Refining a minibinder against a bacterial DNA repair methyltransferase

The target is a methylated-DNA--protein-cysteine methyltransferase from Betaproteobacteria, or possibly one domain of it. Enzymes of this family repair DNA by moving a stray methyl group onto one of their own cysteines.

The binding site spans several helices, a short stretch of strand and nearby loops, mixing hydrophobic patches with charged side chains. The binder has 63 residues and meets the site mainly through its second helix. Every structure and binding effect here is a prediction model's presumably reasonable guess, not a measurement.

Target sequence: MSSALPPLPMTDDSVFTPIPTRWDAVLDLPFGRLGLRCTTERVLALEYLPASTPAQAPASALGREVQAQLQAYCHDPDHRFDLPLDDVGTIFQRRVWALLRAIPRGRTLRYGEAAAQLGSAARAVGQACAANPFAPVVPCHRIVARAGLGGFAHSTDAQGELLRIKRWLLQHEGAMA

Starting binder sequence: NEELLEYYEREIEELRELLEILKEKYKGGDPEDRIFEFRLRNKILFEIDEYKEDYEEEKEKQQ

Co-folded model of the target and the binder:
């Protein structure tokens, strides 16, 4: 039984648009590098970036406020973000992202639990999480798969930078030892 | 049901192999290539999590 390569989210052009991404800041935070795009009034994107991405200080007042709140969160996991996030995403994506923001610090939901609350399926929740434009302010790290697969829990991907970021956030929040 | 658990395990293993292939393909790439790989890796990791959830749900049915 062979499997094809997994379907990429190819109908979403964000992954396969090769134009250079310009950042208004690249923040150096305890969990890693975070790219910021913003206007003077709105946060357009917060995106985890590879550690190799050169840091870039914010040049705008909103950018400095974003940095300050993220630094405050990294110091105190109970910090509540108060940032003017852009109004984007499909109706369903926004429902998923609102559910994520409702998960208290120190708690997590499984994909199936989140899907049940939304009247949907785990796959649709996962796709909306992957499309989250404001990590970690919209905390997709709080949706987790069960850790009941011994070999899978010790896989090579557990050493990857993105999973290290997720672990840092969950440990920081007290959701994970 | 054993066949379904093995299917999920195989799907997860294949996705992890894809992650390694992407890592090698974009190793030493310019900054845009590394950011592209990071975005793609993030989406694949969520798909792995979906299969892990399916595996665990199926395993619970056997309990």
């Amino acid at each position: 039984m062979s499997s094809a390569l997994p379907p990429l989210p190819m109908t979403d052009d964000s992954v396969f648009t090769p134009i250079p991404t310009r950042w208004d800041a690249v923040l150096d935070l305890p969990f890693g590098r975070l790219g910021l795009r913003c206007t003077t009034e709105r946060v357009l994107a917060l995106e985890y970036l590879p550690a190799s991405t050169p840091a870039q200080a914010p040049a705008s007042a909103l950018g400095r406020e974003v940095q300050a709140q993220l630094q405050a969160y990294c110091h105190d996991p109970d910090h509540r973000f108060d940032l003017p996030l852009d109004d984007v995403g499909t109706i369903f994506q926004r429902r998923v992202w609102a559910l994520l923001r409702a998960i208290p610090r120190g708690r997590t939901l499984r994909y199936g639990e989140a899907a049940a609350q939304l009247g949907s399926a785990a796959r649709a929740v996962g796709q909306a999480c992957a499309a989250n434009p404001f990590a970690p302010v919209v905390p997709c790290h709080r949706i987790v798969a069960r850790a009941g697969l011994g070999g899978f829990a010790h896989s090579t991907d557990a050493q990857g930078e993105l999973l290290r970021i997720k672990r840092w956030l969950l440990q920081h929040e007290g959701a994970m030892a | 049901n054993e066949e379904l658990l093995e299917y999920y395990e195989r799907e997860i293993e294949e996705l992890r192999e894809l992650l390694e292939i992407l890592k090698e393909k974009y190793k030493g790439g310019d900054p845009e290539d590394r950011i592209f790989e990071f975005r793609l890796r993030n989406k694949i990791l969520f798909e792995i999590d979906e299969y892990k959830e399916d595996y665990e749900e199926e395993k619970e049915k056997q309990q």

The first step is the swap R39T. Binder Arg39 forms a salt bridge with target Glu47 and a hydrogen bond with target Thr21. Predicted binding is sharply reduced, so the starting design remains the current lead. The variant cannot be placed reliably on the target, probably because a short, neutral threonine cannot replace arginine's reach and charge.

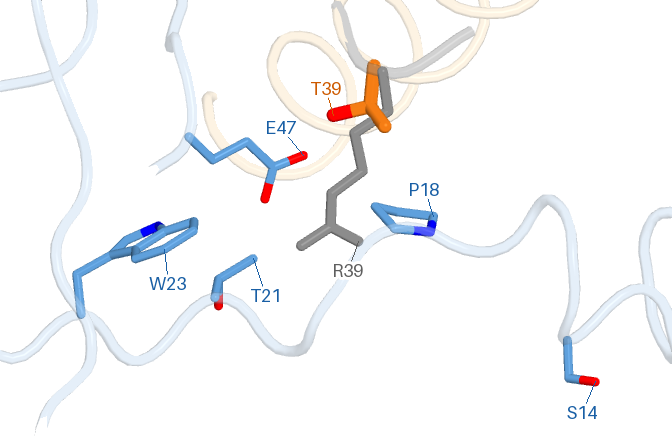
R39T near target Thr21, Trp23 and Glu47, with the old side chain in gray, the new one in orange and target residues in blue. These views use one predicted model apiece and draw its polar contacts as dashes; the text follows the consensus of the predictions, so the two can differ.

Next, E20Q and L45M arrive together. Binder Glu20 only grazes target Thr156, while Leu45 rests against target Leu162 and Leu163. Predicted affinity rises, and this becomes the current lead. Gln20 has no lasting partner, and Met45 meets the same two leucines. Flexible methionine may fit them more snugly, but the contacts do not show which swap matters.

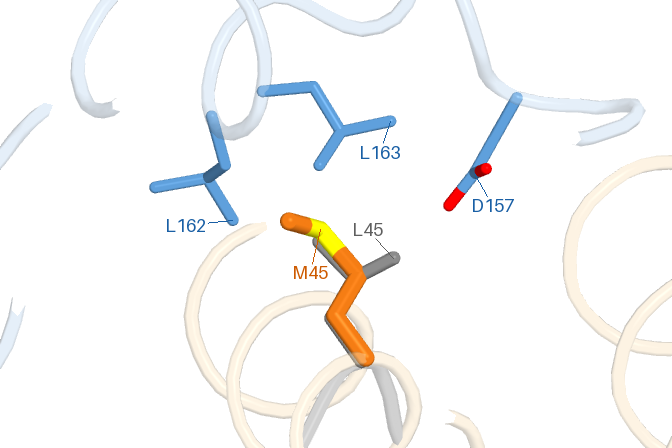
L45M beside target Asp157, Leu162 and Leu163.

F38H changes a binder phenylalanine nestled among target Tyr48, Leu49, Pro50, Glu161 and Leu162. The result is a large predicted loss, and the swap is dropped. No dependable binding arrangement emerges, suggesting that histidine is too small and polar for this mostly hydrophobic patch.

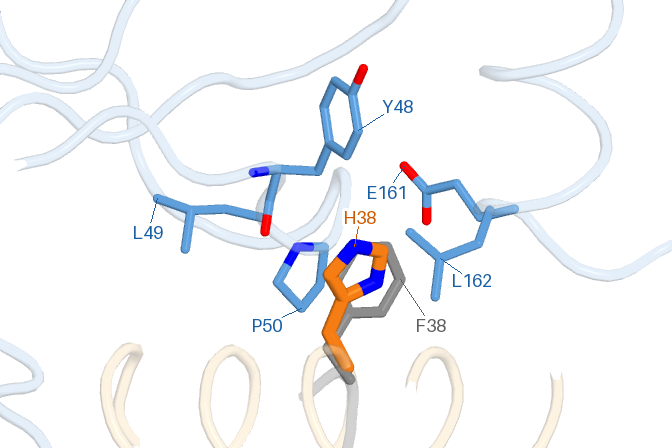
F38H laid onto the earlier design's pose, among target Tyr48, Leu49, Pro50, Glu161 and Leu162.

D54E lengthens binder Asp54, which has no consistent contact with the target. Predicted binding is essentially unchanged, so aspartate stays. The glutamate keeps the same charge and just brushes target Ala122, apparently too lightly to matter.

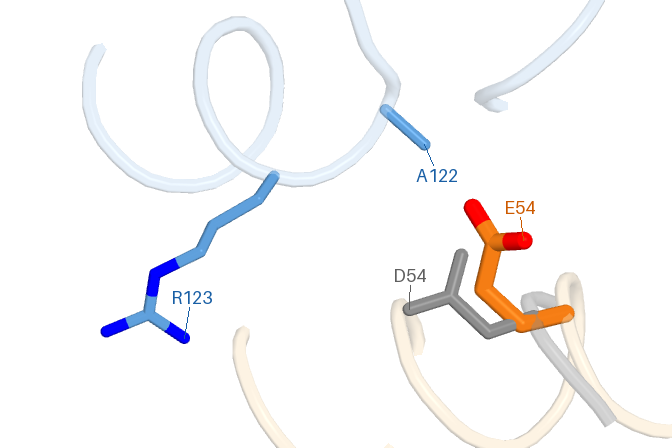
D54E near target Ala122 and Arg123.

The next step combines K52T and E57D. Binder Lys52 skims target Ala145, and Glu57 has no regular partner. The pair is predicted to be beneficial and is carried forward. Thr52 sits against target Ala145 and Gly150, while Asp57 forms a salt bridge with target Arg110. Both shorter side chains seem to suit the local spacing, and either could account for the gain.

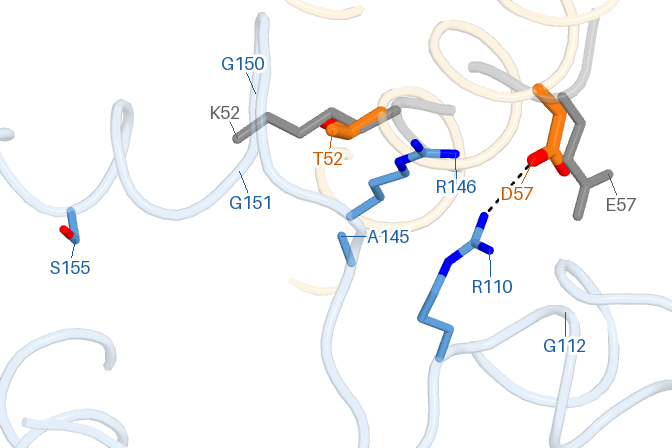
K52T and E57D with target Arg110, Ala145 and Gly150.

I48M replaces binder Ile48, which lightly touches target Gly150. This swap is predicted to be about neutral and is not kept. Met48 reaches target Ala153, and the binder shifts so that its Ile12 meets target Phe152 and Ala153 and its Arg16 hydrogen-bonds to the Phe152 backbone. Extra contacts evidently need not improve a prediction.

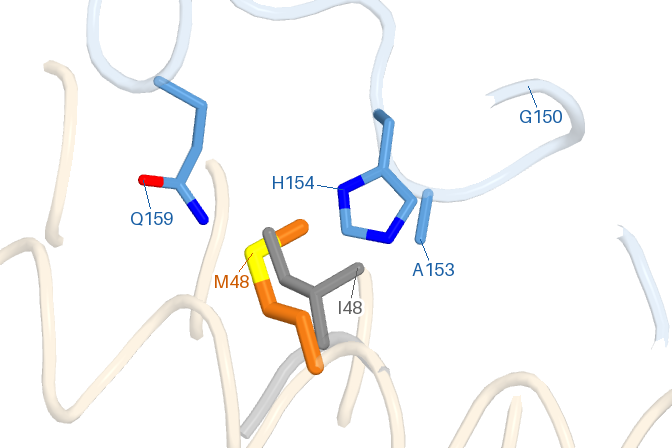
I48M near target Gly150, Ala153 and His154.

F46M acts on the binder ring lodged against target Tyr111, Cys129, Ala130 and Cys140. Predicted affinity falls steeply, and Phe46 stays. Methionine touches target Gly126, Cys129 and Ala130 but misses Tyr111 and Cys140. Binder Asp49 also loses its salt bridge to target Lys166, and binder Thr52 leaves target Ala145. The broad ring probably fills this pocket and helps seat its neighbors.

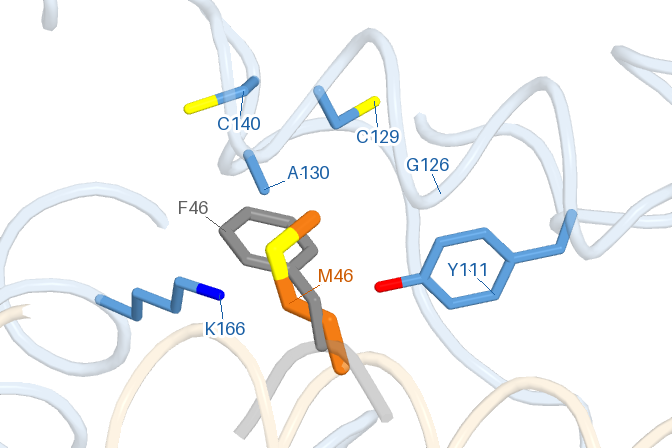
F46M among target Tyr111, Gly126, Cys129, Ala130 and Cys140.

L19K comes paired with Y55R. Binder Leu19 makes no sustained target contact, whereas Tyr55 lies against target Leu149. Together the swaps are predicted to destabilize the complex, so both are discarded. The binder moves, with Lys19 forming a salt bridge to target Asp157 and Arg55 only grazing target Ala147. Lost tyrosine packing may outweigh the new charge pair, though the effects cannot be separated.

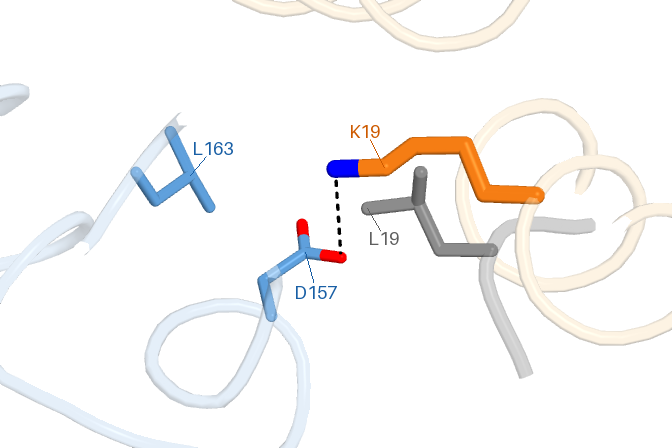
L19K near target Asp157 and Leu163.

R39Q and D49T alter two charged binder residues. In the current lead, Arg39 pairs with target Glu47 and hydrogen-bonds to the target backbone at Ile19 and Pro20. Asp49 hydrogen-bonds to target Tyr111, touches Ala145 and pairs with Lys166. A large predicted loss follows, and neither swap is kept. The model finds no convincing placement, plausibly because two salt bridges vanish at once.

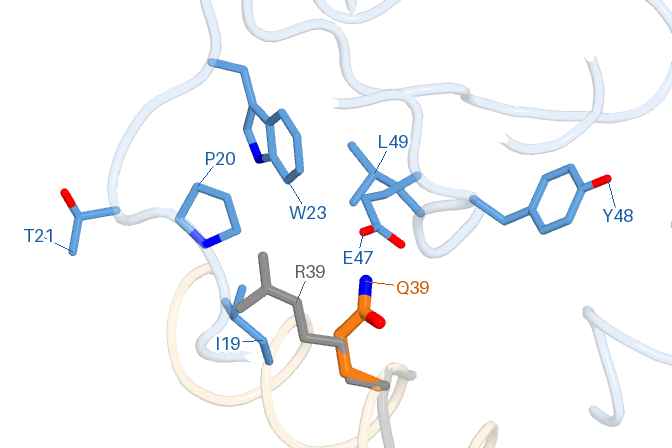
R39Q beside target Ile19, Pro20 and Glu47.

F38V returns to the binder ring that spans the target patch between Tyr48 and Leu162. It is predicted to be strongly deleterious, leaving the current lead as it is. The binder's position becomes uncertain. Valine is hydrophobic but likely too short to bridge the patch.

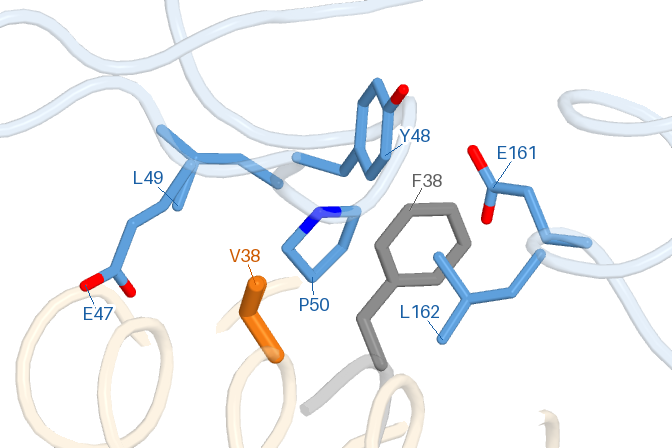
F38V with target Tyr48, Leu49, Pro50 and Leu162.

E56K and D57R reverse two binder charges. Glu56 lies against target Arg146, and Asp57 pairs with target Arg110. Predicted binding is greatly reduced, and both acids stay. There is no trustworthy model of the bound variant. Repulsion from the two target arginines is a likely cause, although neither swap can be singled out.

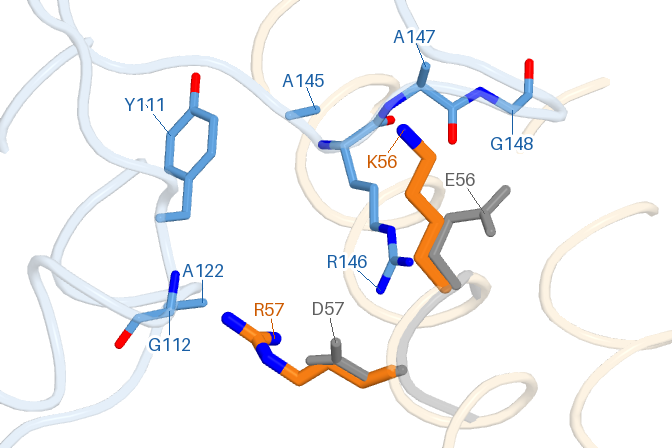
E56K and D57R laid onto the earlier design's pose, near target Tyr111, Ala145 and Arg146.

Another step joins R39W with R41K. Binder Arg39 holds target Glu47 and the nearby loop backbone, while Arg41 only brushes target Asp157, Gln159 and Leu162. Predicted affinity drops sharply, so the pair is set aside. No clear binding mode appears. Lysine preserves its position's charge, so suspicion falls mainly on tryptophan, which cannot form the salt bridge.

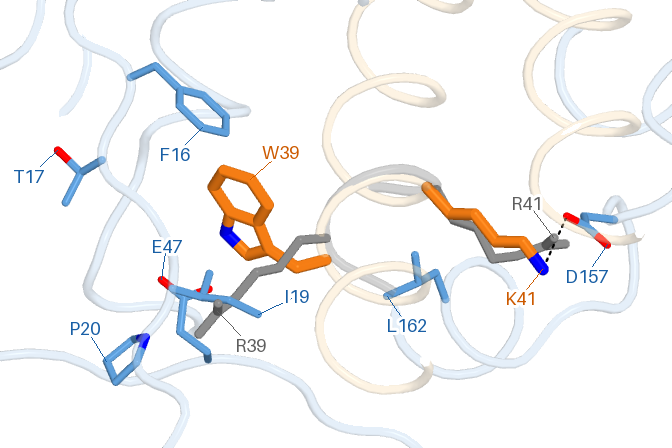
R39W and R41K with target Ile19, Pro20, Glu47, Asp157 and Leu162.

F38L puts leucine where binder Phe38 contacts target Tyr48, Leu49, Pro50, Glu161 and Leu162. This gives a predicted loss, milder than with histidine or valine, and phenylalanine is retained. Leucine keeps target Leu49, Pro50 and Leu162 but loses Tyr48 and Glu161. The patch appears to reward both hydrophobicity and the full width of the ring.

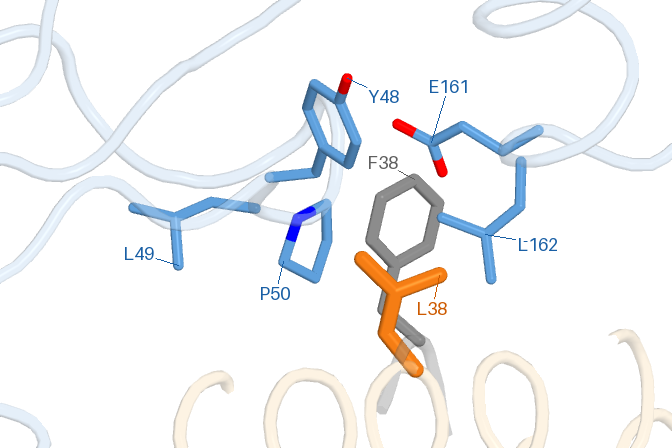
F38L among target Tyr48, Leu49, Pro50, Glu161 and Leu162.

F36W enlarges binder Phe36, which has no persistent target contact in the current lead. The swap is predicted to stabilize the complex and is adopted. Trp36 rests on target Thr21, probably because its larger ring system reaches a loop that phenylalanine does not reliably touch.

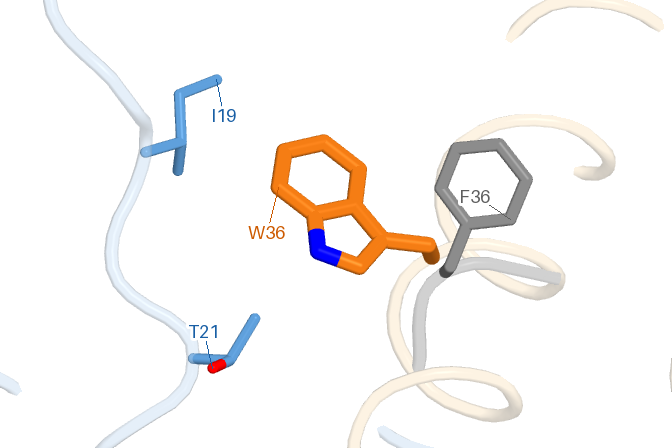
F36W beside target Ile19 and Thr21.

I48V and Y55H shrink two binder side chains. Ile48 now skims target Gln159, and Tyr55 still lies on target Leu149. The predicted loss is large, and neither is carried forward. Neither new residue holds a target contact, and the binder shifts, gaining some contacts but losing others, including its Arg39 hydrogen bond to target Ile19. Removing the tyrosine may again be responsible, though valine could contribute.

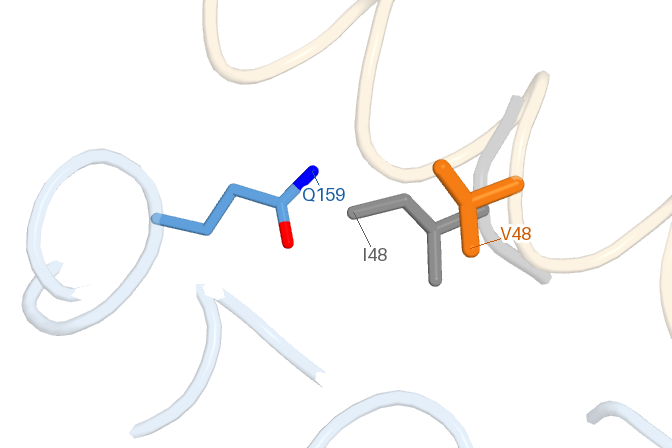
I48V near target Gln159.

I35V trims binder Ile35, which sits against target Thr21. Predicted binding is reduced, so isoleucine stays. Val35 meets target Ile19 and Leu49 instead. Although other contacts appear, binder Glu32 and Trp36 both leave target Thr21, and binder Arg34 loses its hydrogen bond to target Ser52. Isoleucine's extra carbon may keep this end of the helix aligned.

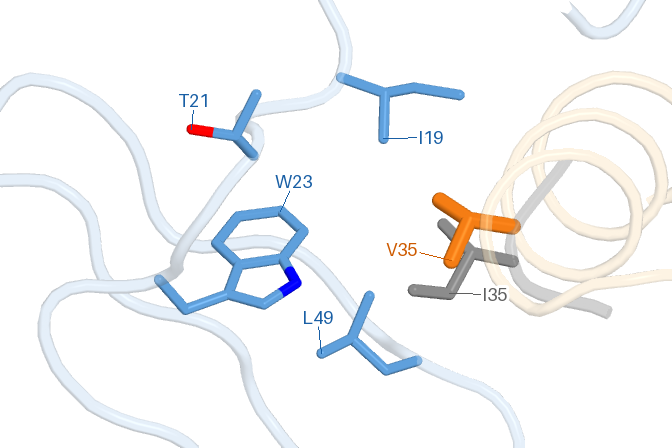
I35V with target Ile19, Thr21, Trp23 and Leu49.

E50V replaces binder Glu50, which lies against target Arg123 and Gly126 without forming a salt bridge. Predicted binding is improved, making this the current lead. Val50 nestles against target Tyr111, Ala122 and Arg123. Binder Glu47 gains a salt bridge to that arginine, and binder Glu53 now touches the tyrosine. A compact hydrophobic group seems to suit this spot, leaving a neighbor to pair with the charge.

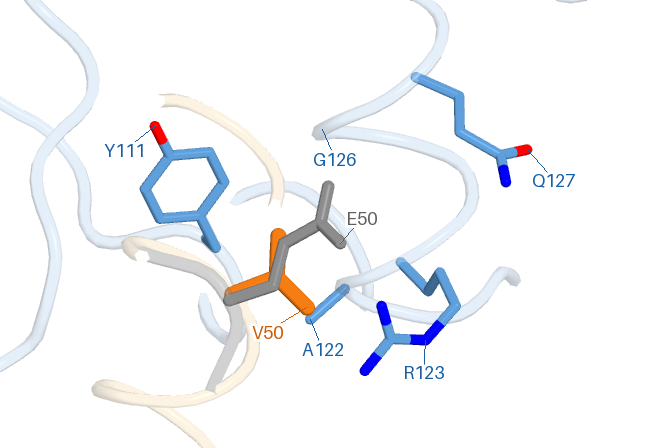
E50V among target Tyr111, Ala122, Arg123 and Gly126.

E56P changes binder Glu56, which rests on target Arg146 and Ala147. It is predicted to be severely deleterious and is dropped. Pro56 keeps only the Arg146 contact, and the binder shifts, bringing its first helix against target Arg123 while its Arg34 and Thr52 lose their partners. Proline lacks a backbone amide hydrogen and probably distorts the binding helix.

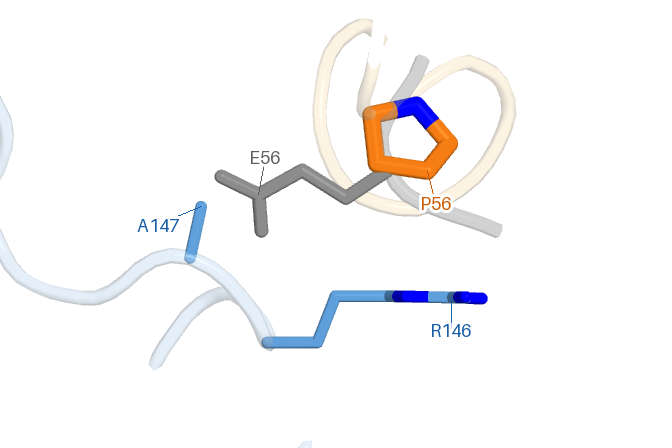
E56P beside target Arg146 and Ala147.

The best design overall carries E20Q, F36W, L45M, E50V, K52T and E57D. Its predicted binding is greatly improved over the start, and its interface is modelled with confidence.

Final binder sequence: NEELLEYYEREIEELRELLQILKEKYKGGDPEDRIWEFRLRNKIMFEIDVYTEDYEDEKEKQQ

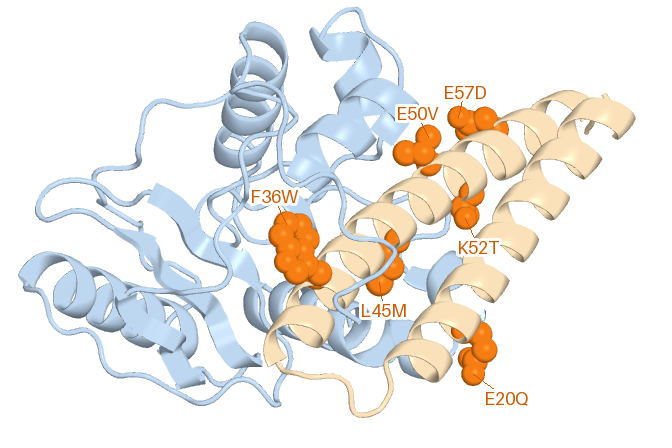
The whole final complex, with the target in pale blue, the binder in pale orange and side chains that differ from the start as orange spheres.

For this target, the predictions favor an unbroken helix with three anchors. Binder Phe38 spans the target patch around Leu49 and Leu162, Phe46 fills the pocket by target Tyr111 and Cys140, and Arg39 brings a long, positive side chain to target Glu47. Around these, they favor hydrophobic groups sized to fit: Ile35 and Trp36 against target Thr21, and Val50 by target Tyr111.

Support for other binder positions is less direct, because it comes from paired swaps. It points to Met45 on target Leu162 and Leu163, a small Thr52 by target Ala145, retaining Tyr55, and acids at 49, 56 and 57 facing target Lys166, Arg146 and Arg110. The predictions argue against shrinking the aromatic anchors, removing the charge at binder position 39, placing positive groups opposite those target arginines, or putting proline in the binding helix.